# Design review: an antibody Fv against a muconolactone isomerase domain

The starting design was an antibody Fv modelled across a largely helical face of a muconolactone isomerase domain-containing protein from a Dehalococcoidia bacterium.

Target: MASGASRRPYGSLPTSRPGVTGPERGVAGVLFSVRLVSRQPADLDAEAWQGVVAQQLAATKALRDEGKIKAIYRETGSGVLAIFDVTDAAEMDQILAGLPMGRYFSSVSANAIWDMGPALENA

Starting design: VH: QVHLQQSGAELLRPGTSVKMSCKASGYTFTVDATGWTKQRPGHGLEWIGDIYFISGHANYNEKFKGKATLTADKSSSTAYMQFSSLTSEDSAIYYCARSSFIGGAYQPMAYWGQGTSVTVSS VL: DIILTQDELSNPVTSGESVSISCRSSKSLVAGNGYIYLNWFLQRPGQSPQLLIYLASRRASGVSDRFSGSGSGTDFTLEISRVKAEDVGVYYCQQDVQLPYTFGGGTKLEIK

This is the structural model for those sequences.
């Protein structure tokens, strides 16, 4: 009987809709890999830039505390890689549009991804 | 509910200073700056600067450097703006504003105070 | 500094009509992330400004769908459909793509 093993590790009951056996829509999200590259713009001095960075870090912390960021890393010699867990692509776009540092990114990418871990366990 | 409460109207003499306040309630302390805007009759809206509560760092419109000083008290969620060497050209309504950042929805200058009227008369 | 220019409306507007308000920028407001950093505010008589539109086309929370924003990197339009008495006031565009942030001169909407 593969009941427990075939269910995602989210919650023990499908409570958001009667009869739904998979993760509740309010619990299950879409994962995105997000890469962000920035550098200090020519029209900001170092002190102004430090302010922008501080605001971005605070916003990033708030997103993580709300469960929107699952993991975040500095890519050595490059920018930031983060794994977002959001409702859909529209929410991902809203978050990217609203980042305090957004106008200073020279590169932004977001790609939908999925967890291959369960597939590996069946090998 | 987010509310920005500004200090009361000021009637001042030329050459003096004024310090006005903007206190936020129902707002988180950590993620935003408080911006300041000047409105003179017939001159529209003019951005003065902003201040970040987390770092205490302020950005100024060059036009107001040396005139305006922005400070913040994180413990009371209150931002301050001080004007020095007042002239009649400083007579205006001054607004504070903060962005909304709730549930990943960032909206710039979404909350405004009621304004502080400053009148400088000889 | 980025200069934002707003034209005056020629005449008061008849209630129920649609109106377009323009804003032109001296520099592109498209940032490196591809978003356009142009906001619209309404200031009703005796009130503080109210955010209507951000990022050129996104309605702020609680703003009626009668308001819509559009534009390119330098030319922007705020459309107000089925104009009501509560829409009377001054409309300002504002850029926050670079410091110092700047406002347009405002466009007054009156209803006859």
């Amino acid at each position: 009987m593969a009941s427990g093993a075939s269910r995602r590790p989210y919650g023990s009951l499908p409570t958001s809709r009667p009869g739904v056996t998979g993760p509740e829509r309010g619990v299950a999200g879409v994962l995105f890999s997000v890469r962000l590259v920035s550098r200090q713009p020519a029209d900001l001095d170092a002190e102004a830039w430090q302010g922008v960075v501080a605001q971005q870090l605070a916003a990033t912390k708030a997103l993580r505390d709300e469960g929107k960021i699952k993991a975040i890393y500095r890519e050595t010699g490059s920018g930031v890689l983060a794994i977002f867990d959001v409702t859909d692509a529209a929410e991902m776009d809203q978050i990217l549009a609203g980042l305090p540092m957004g106008r200073y990114f020279s590169s932004v990418s977001a790609n939908a991804i999925w967890d291959m871990g369960p597939a590996l366990e069946n090998a | 509910q987010v509310h920005l409460q500004q200090s009361g109207a000021e009637l001042l003499r030329p050459g003096t200073s004024v310090k006005m306040s903007c206190k936020a309630s129902g707002y988180t302390f950590t993620v935003d700056a408080t911006g300041w805007t000047k409105q003179r009759p017939g001159h529209g809206l003019e951005w003065i600067g902003d201040i970040y509560f987390i770092s205490g760092h302020a950005n100024y419109n060059e036009k107001f450097k040396g005139k305006a000083t922005l400070t913040a008290d994180k413990s009371s969620s209150t931002a301050y703006m001080q004007f020095s060497s007042l002239t009649s050209e400083d007579s205006a309504i001054y607004y504070c504003a903060r962005s909304s950042f709730i549930g990943g929805a960032y909206q710039p200058m979404a909350y405004w105070g009621q304004g502080t009227s400053v009148t400088v008369s000889s | 500094d980025i200069i934002l220019t707003q034209d005056e409306l020629s005449n008061p507007v008849t209630s129920g009509e649609s109106v377009s308000i323009s804003c032109r920028s001296s520099k592109s407001l498209v940032a490196g992330n591809g978003y356009i950093y142009l906001n619209w505010f309404l200031q009703r008589p005796g009130q503080s400004p109210q955010l209507l539109i951000y990022l050129a086309s996104r309605r702020a929370s609680g703003v009626s769908d009668r308001f819509s924003g559009s534009g390119s990197g330098t030319d922007f339009t705020l459309e107000i459909s089925r104009v009501k008495a509560e829409d009377v006031g001054v409309y300002y565009c504002q850029q926050d793509v670079q410091l110092p942030y700047t406002f347009g001169g405002g466009t007054k909407l009156e209803i006859k």

Numbering is sequential along each chain; binder residues are marked heavy or light, and the rest are the target's. The heavy chain lay along the target helix spanning E47 to A59. The light chain covered D93 to R103, with light R58 forming a salt bridge to D93 and light A31, Y37, D96 and Y101 surrounding the target's R103.

All structures were predicted, and every effect was computed from the modelled interface rather than measured. Each variant was compared with the template, the best design up to that point.

## 1. Light V97Y, Q98S and Y101P

Predicted binding under light V97Y, Q98S and Y101P was probably impaired, and the template stayed. The first two positions still only grazed the target. Proline lost the hydrogen bond from light Y101 to R103, a plausible source of the cost.

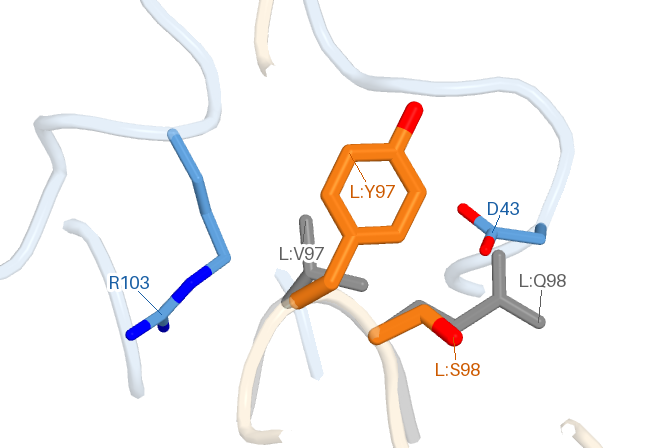
Light V97Y and Q98S near target D43 and R103, with old side chains gray, new ones orange and target residues blue. Throughout, dashed lines are the polar contacts of just the one model drawn; only those that persist from model to model count as bonds in the text.

## 2. Heavy Y52V and G104Y, light Y35W

Heavy Y52V and G104Y with light Y35W weakened predicted binding and were dropped. The new CDR-H3 tyrosine reached E91, Q94 and I95, but the smaller valine lost G51. Tryptophan, lacking a hydroxyl, gave up the hydrogen bond to D93. These losses may have outweighed the added packing.

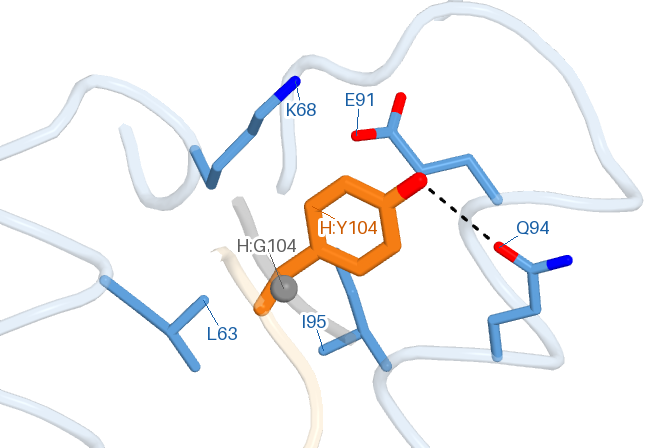
Heavy G104Y among target L63, K68, E91, Q94 and I95.

## 3. Heavy A105S and Y106L, light V97L

The variant with heavy A105S, heavy Y106L and light V97L was expected to bind more avidly, and became the template. Where heavy Y106 had rested on G98, leucine made a backbone-to-backbone hydrogen bond with it and leaned against P100. The smaller side chain may have let CDR-H3 settle. The other two positions remained marginal contacts.

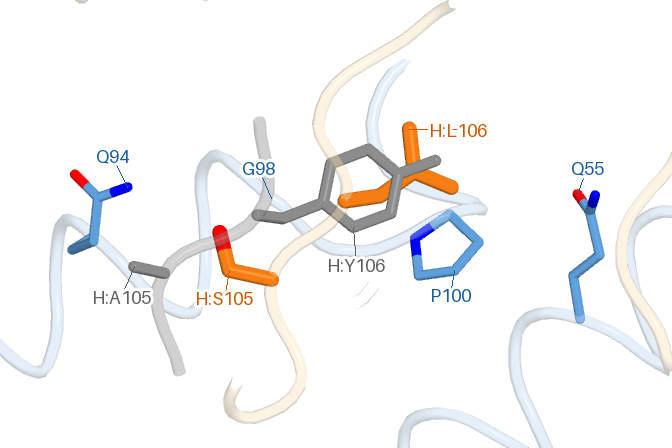
Heavy Y106L and A105S near target Q94, G98 and P100.

## 4. Heavy A33L, light L97E and Q98K

I judged heavy A33L with light L97E and Q98K a loser by a wide margin for predicted binding, so the template stayed. The old residues had only brushed Q55, R103 and D43, respectively. The variant could not be placed reliably, leaving no contacts to explain the drop.

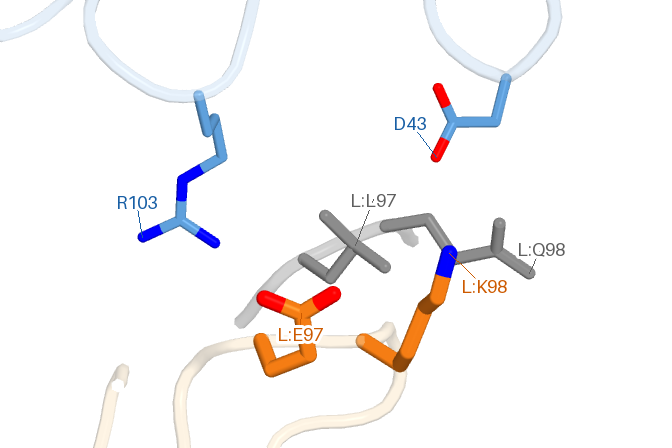
Light L97E and Q98K with target D43 and R103.

## 5. Heavy Y52F and S55T, light Q98H

Predicted binding under heavy Y52F, heavy S55T and light Q98H was improved, and all three were carried forward. Phenylalanine kept the contacts with G51 and Q55 and added the target's V52, a nonpolar neighbour that may suit a ring without a hydroxyl. Heavy T55 just reached G51, while light H98 lost a faint contact with D43.

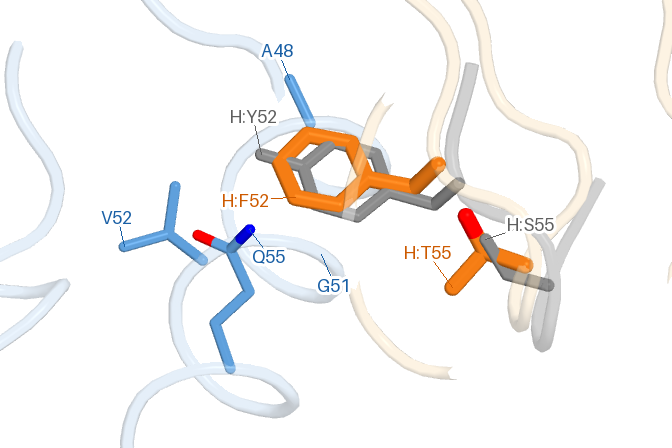
Heavy Y52F and S55T beside target A48, G51, V52 and Q55.

## 6. Heavy A33I and Q107I, light A56L

Heavy A33I and Q107I with light A56L weakened modelled binding, and the variant was set aside. Heavy I33 sat against Q55, which alanine had scarcely reached; the other two positions stayed off the target. Elsewhere, heavy V31 traded A54 and Q55 for A59, and heavy H57 lost a hydrogen bond to D45, so the cost may have been indirect.

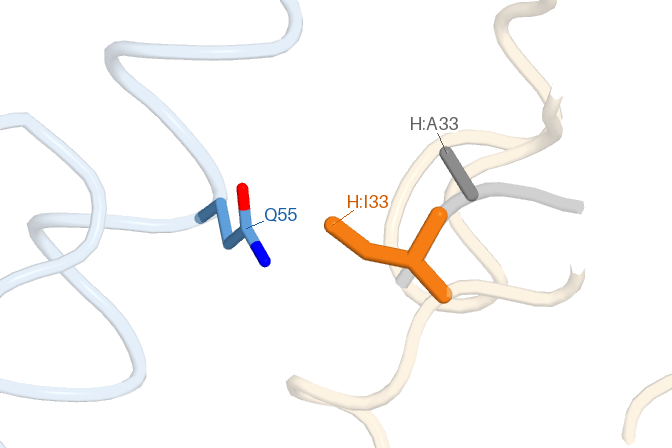
Heavy A33I beside target Q55.

## 7. Heavy V31W, light R58N and L99Q

The variant with heavy V31W, light R58N and light L99Q was expected to bind far less avidly and was discarded. Short, neutral asparagine lost the arginine's salt bridge to D93, hydrogen bond to Q94 and contact with A97, plausibly the main damage. Tryptophan exchanged A54 for A59, and glutamine kept L44 but lost D43.

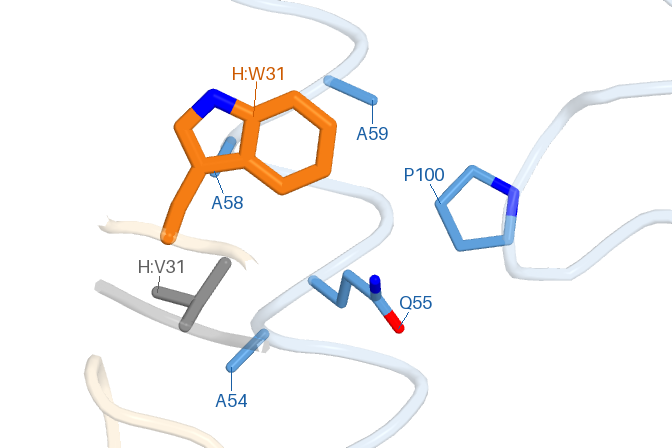
Heavy V31W with target A54, Q55, A58, A59 and P100.

## 8. Heavy F52M, light Y37L and L97D

I rated heavy F52M with light Y37L and L97D a severe loser for predicted binding; the template held. The Fv took a different pose, with methionine meeting P100 instead of the helix around Q55. Light L37 still touched R103 but lacked the tyrosine's hydrogen bond to its backbone. Light D97 sat near D43, where like charges may have repelled.

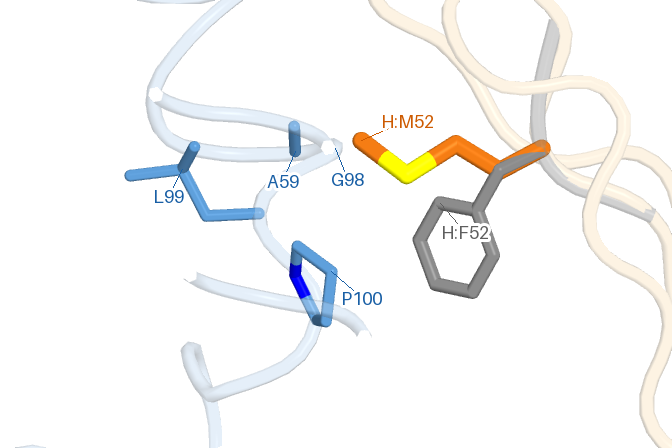
Heavy F52M near target A59, G98, L99 and P100, with the old binder laid onto the new pose.

## 9. Heavy I54G and G103S, light N33M

Computed binding under heavy I54G, heavy G103S and light N33M was impaired, and none was kept. Methionine found nonpolar contacts with F105 and V108 but surrendered the asparagine's hydrogen bond to the G102 backbone. Glycine lost a faint contact with A54. Serine gained a hydrogen bond to E66, apparently too little compensation, as bonds to D45 and the D93 backbone also disappeared elsewhere.

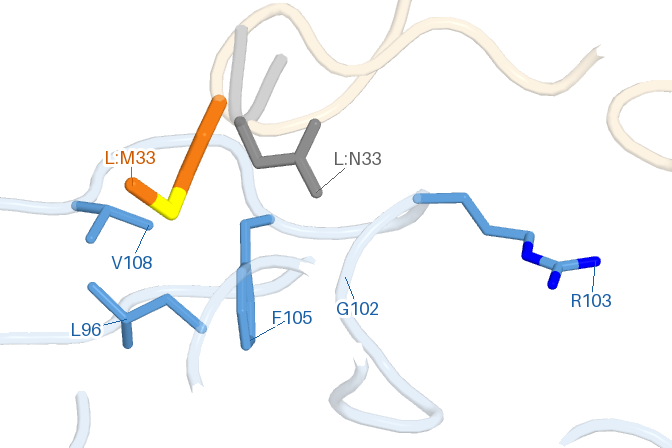
Light N33M among target G102, R103, F105 and V108.

## 10. Heavy F29Y, A33I and I54K

Heavy F29Y, A33I and I54K strengthened predicted binding and entered the template. Isoleucine again pressed against Q55, while tyrosine lost A58 and lysine made no lasting contact. The pose shifted, bringing heavy V31 to A59, heavy F52 to A54 and heavy H57 to Q50 at the expense of some earlier packing. Since heavy A33I had also appeared in variant 6, the gain may have depended on its companions and this reseating.

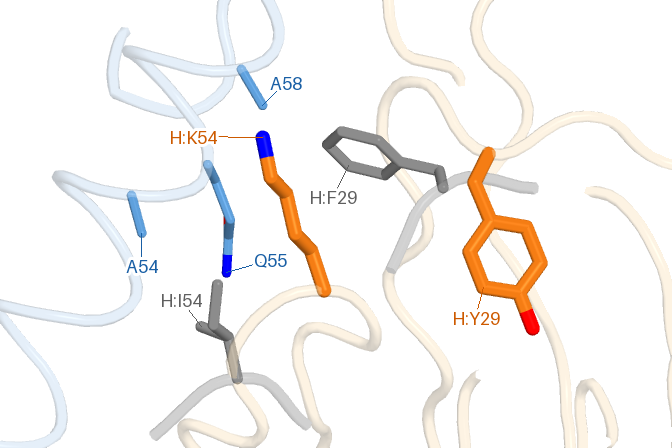
Heavy F29Y and I54K with target A54, Q55 and A58.

## 11. Heavy F101N, light Y37D and D96H

The variant with heavy F101N, light Y37D and light D96H was expected to bind far less avidly and was rejected. No dependable placement emerged. In the template, heavy F101 had covered A59 and A62, and both light residues had hydrogen-bonded to R103, so both chains may have lost their footing together.

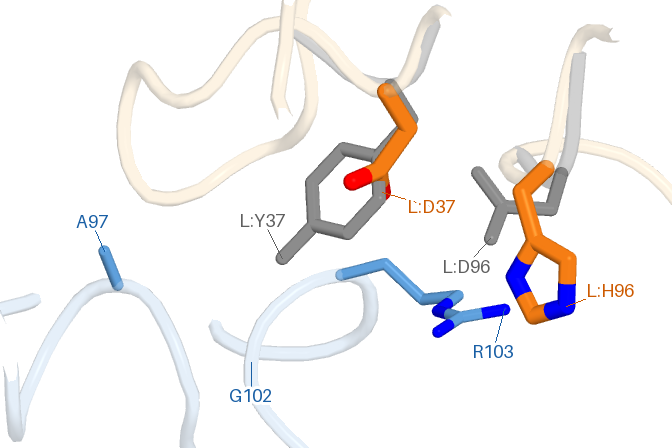
Light Y37D and D96H near target A97, G102 and R103, with the variant laid onto the earlier design's pose.

## 12. Heavy I33A and S105A, light G32S

I counted heavy I33A and S105A with light G32S a major loser for computed binding, leaving the template unchanged. The returns to alanine loosened the contact with Q55 and removed the serine's hydrogen bond to the Q94 backbone, which may explain the loss. New hydrogen bonds, including one from light S32 to the F105 backbone, did not compensate.

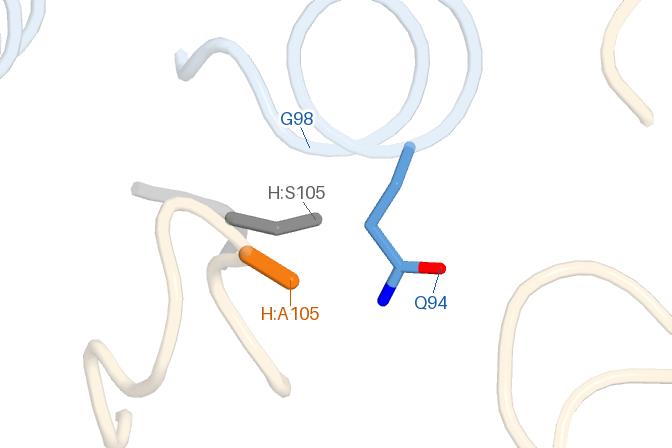
Heavy S105A beside target Q94 and G98.

## 13. Heavy G104L, light I36K and L97F

Predicted binding under heavy G104L, light I36K and light L97F was greatly impaired, and the template stayed. Leucine reached L63, E66 and K68, lysine remained off the target, and phenylalanine kept the R103 contact. Elsewhere, the heavy chain lost Q50, A48 and the salt bridge from heavy K65 to D45. Bulk in place of glycine may have levered that edge away.

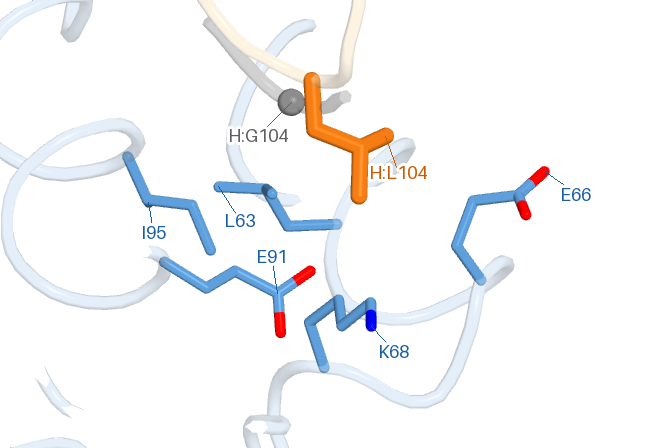
Heavy G104L among target L63, E66, K68, E91 and I95.

## 14. Heavy F52R and A58L, light L99N

Heavy F52R and A58L with light L99N weakened expected binding and were not retained. Arginine exchanged A54 for G51, placing a charge on a largely nonpolar patch, and light Y101 lost its hydrogen bond to R103. Either could have outweighed the new hydrogen bonds from the heavy L58 backbone to E47 and from light N99 to D43.

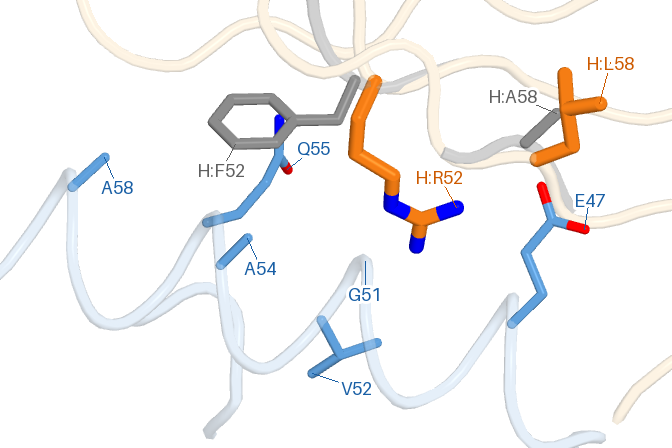
Heavy F52R and A58L near target E47, G51, A54 and Q55.

## 15. Heavy H57Q, light N33D and R58K

The variant with heavy H57Q, light N33D and light R58K was expected to bind far less avidly and was dropped. The old residues had, respectively, lain against Q50 and G51, hydrogen-bonded to the G102 backbone and paired with D93. Aspartate lacks asparagine's hydrogen-bond donor and lysine lacks arginine's forked tip, but without a trustworthy pose the cause remained uncertain.

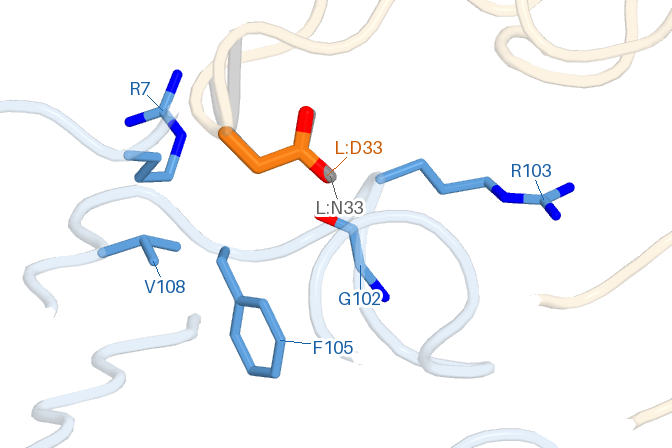
Light N33D near target G102, R103, F105 and V108, with the variant laid onto the earlier design's pose.

## The final design and what the target wants

Variant 10 was the best overall, with a confidently modelled interface and far better predicted binding than the start. It carried heavy F29Y, A33I, Y52F, I54K, S55T, A105S and Y106L, plus light V97L and Q98H.

Final design: VH: QVHLQQSGAELLRPGTSVKMSCKASGYTYTVDITGWTKQRPGHGLEWIGDIFFKTGHANYNEKFKGKATLTADKSSSTAYMQFSSLTSEDSAIYYCARSSFIGGSLQPMAYWGQGTSVTVSS VL: DIILTQDELSNPVTSGESVSISCRSSKSLVAGNGYIYLNWFLQRPGQSPQLLIYLASRRASGVSDRFSGSGSGTDFTLEISRVKAEDVGVYYCQQDLHLPYTFGGGTKLEIK

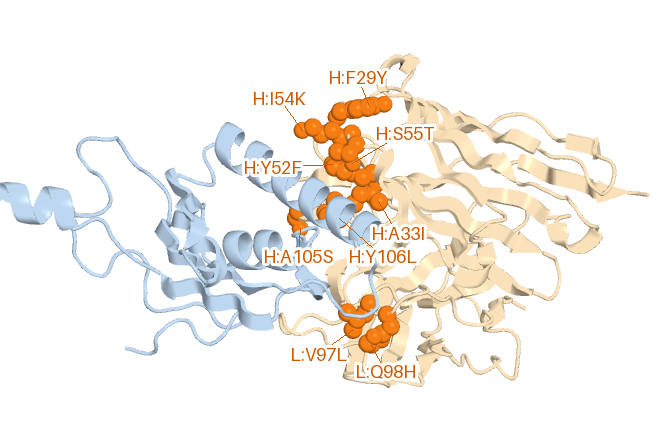
The whole final complex, with the target pale blue, the binder pale orange and side chains that differ from the start as orange spheres.

Changes always came in groups, so preferences at single positions are inferences. Along the target's alanine-rich helix, the predictions favored nonpolar side chains: heavy V31, I33, F52 and F101. Heavy H57 and K65 held the edge near the target's Q50 and D45. In CDR-H3, they favored small, polar heavy S105 and aliphatic heavy L106, bonded to the target backbone at Q94 and G98.

On the light chain, they favored keeping the original polar network: light R58 and Y35 for the target's D93, light N33 for its G102 backbone, and light Y37, Y101 and the light D96 backbone for its R103, with light L97 alongside.

The predictions disfavored variants that replaced those polar residues, put bulk at heavy 104, removed the aromatic ring at heavy 52 or placed an acid at light 97. New contacts generally did not repay the loss of the established bonds to the target's D93, G102 and R103.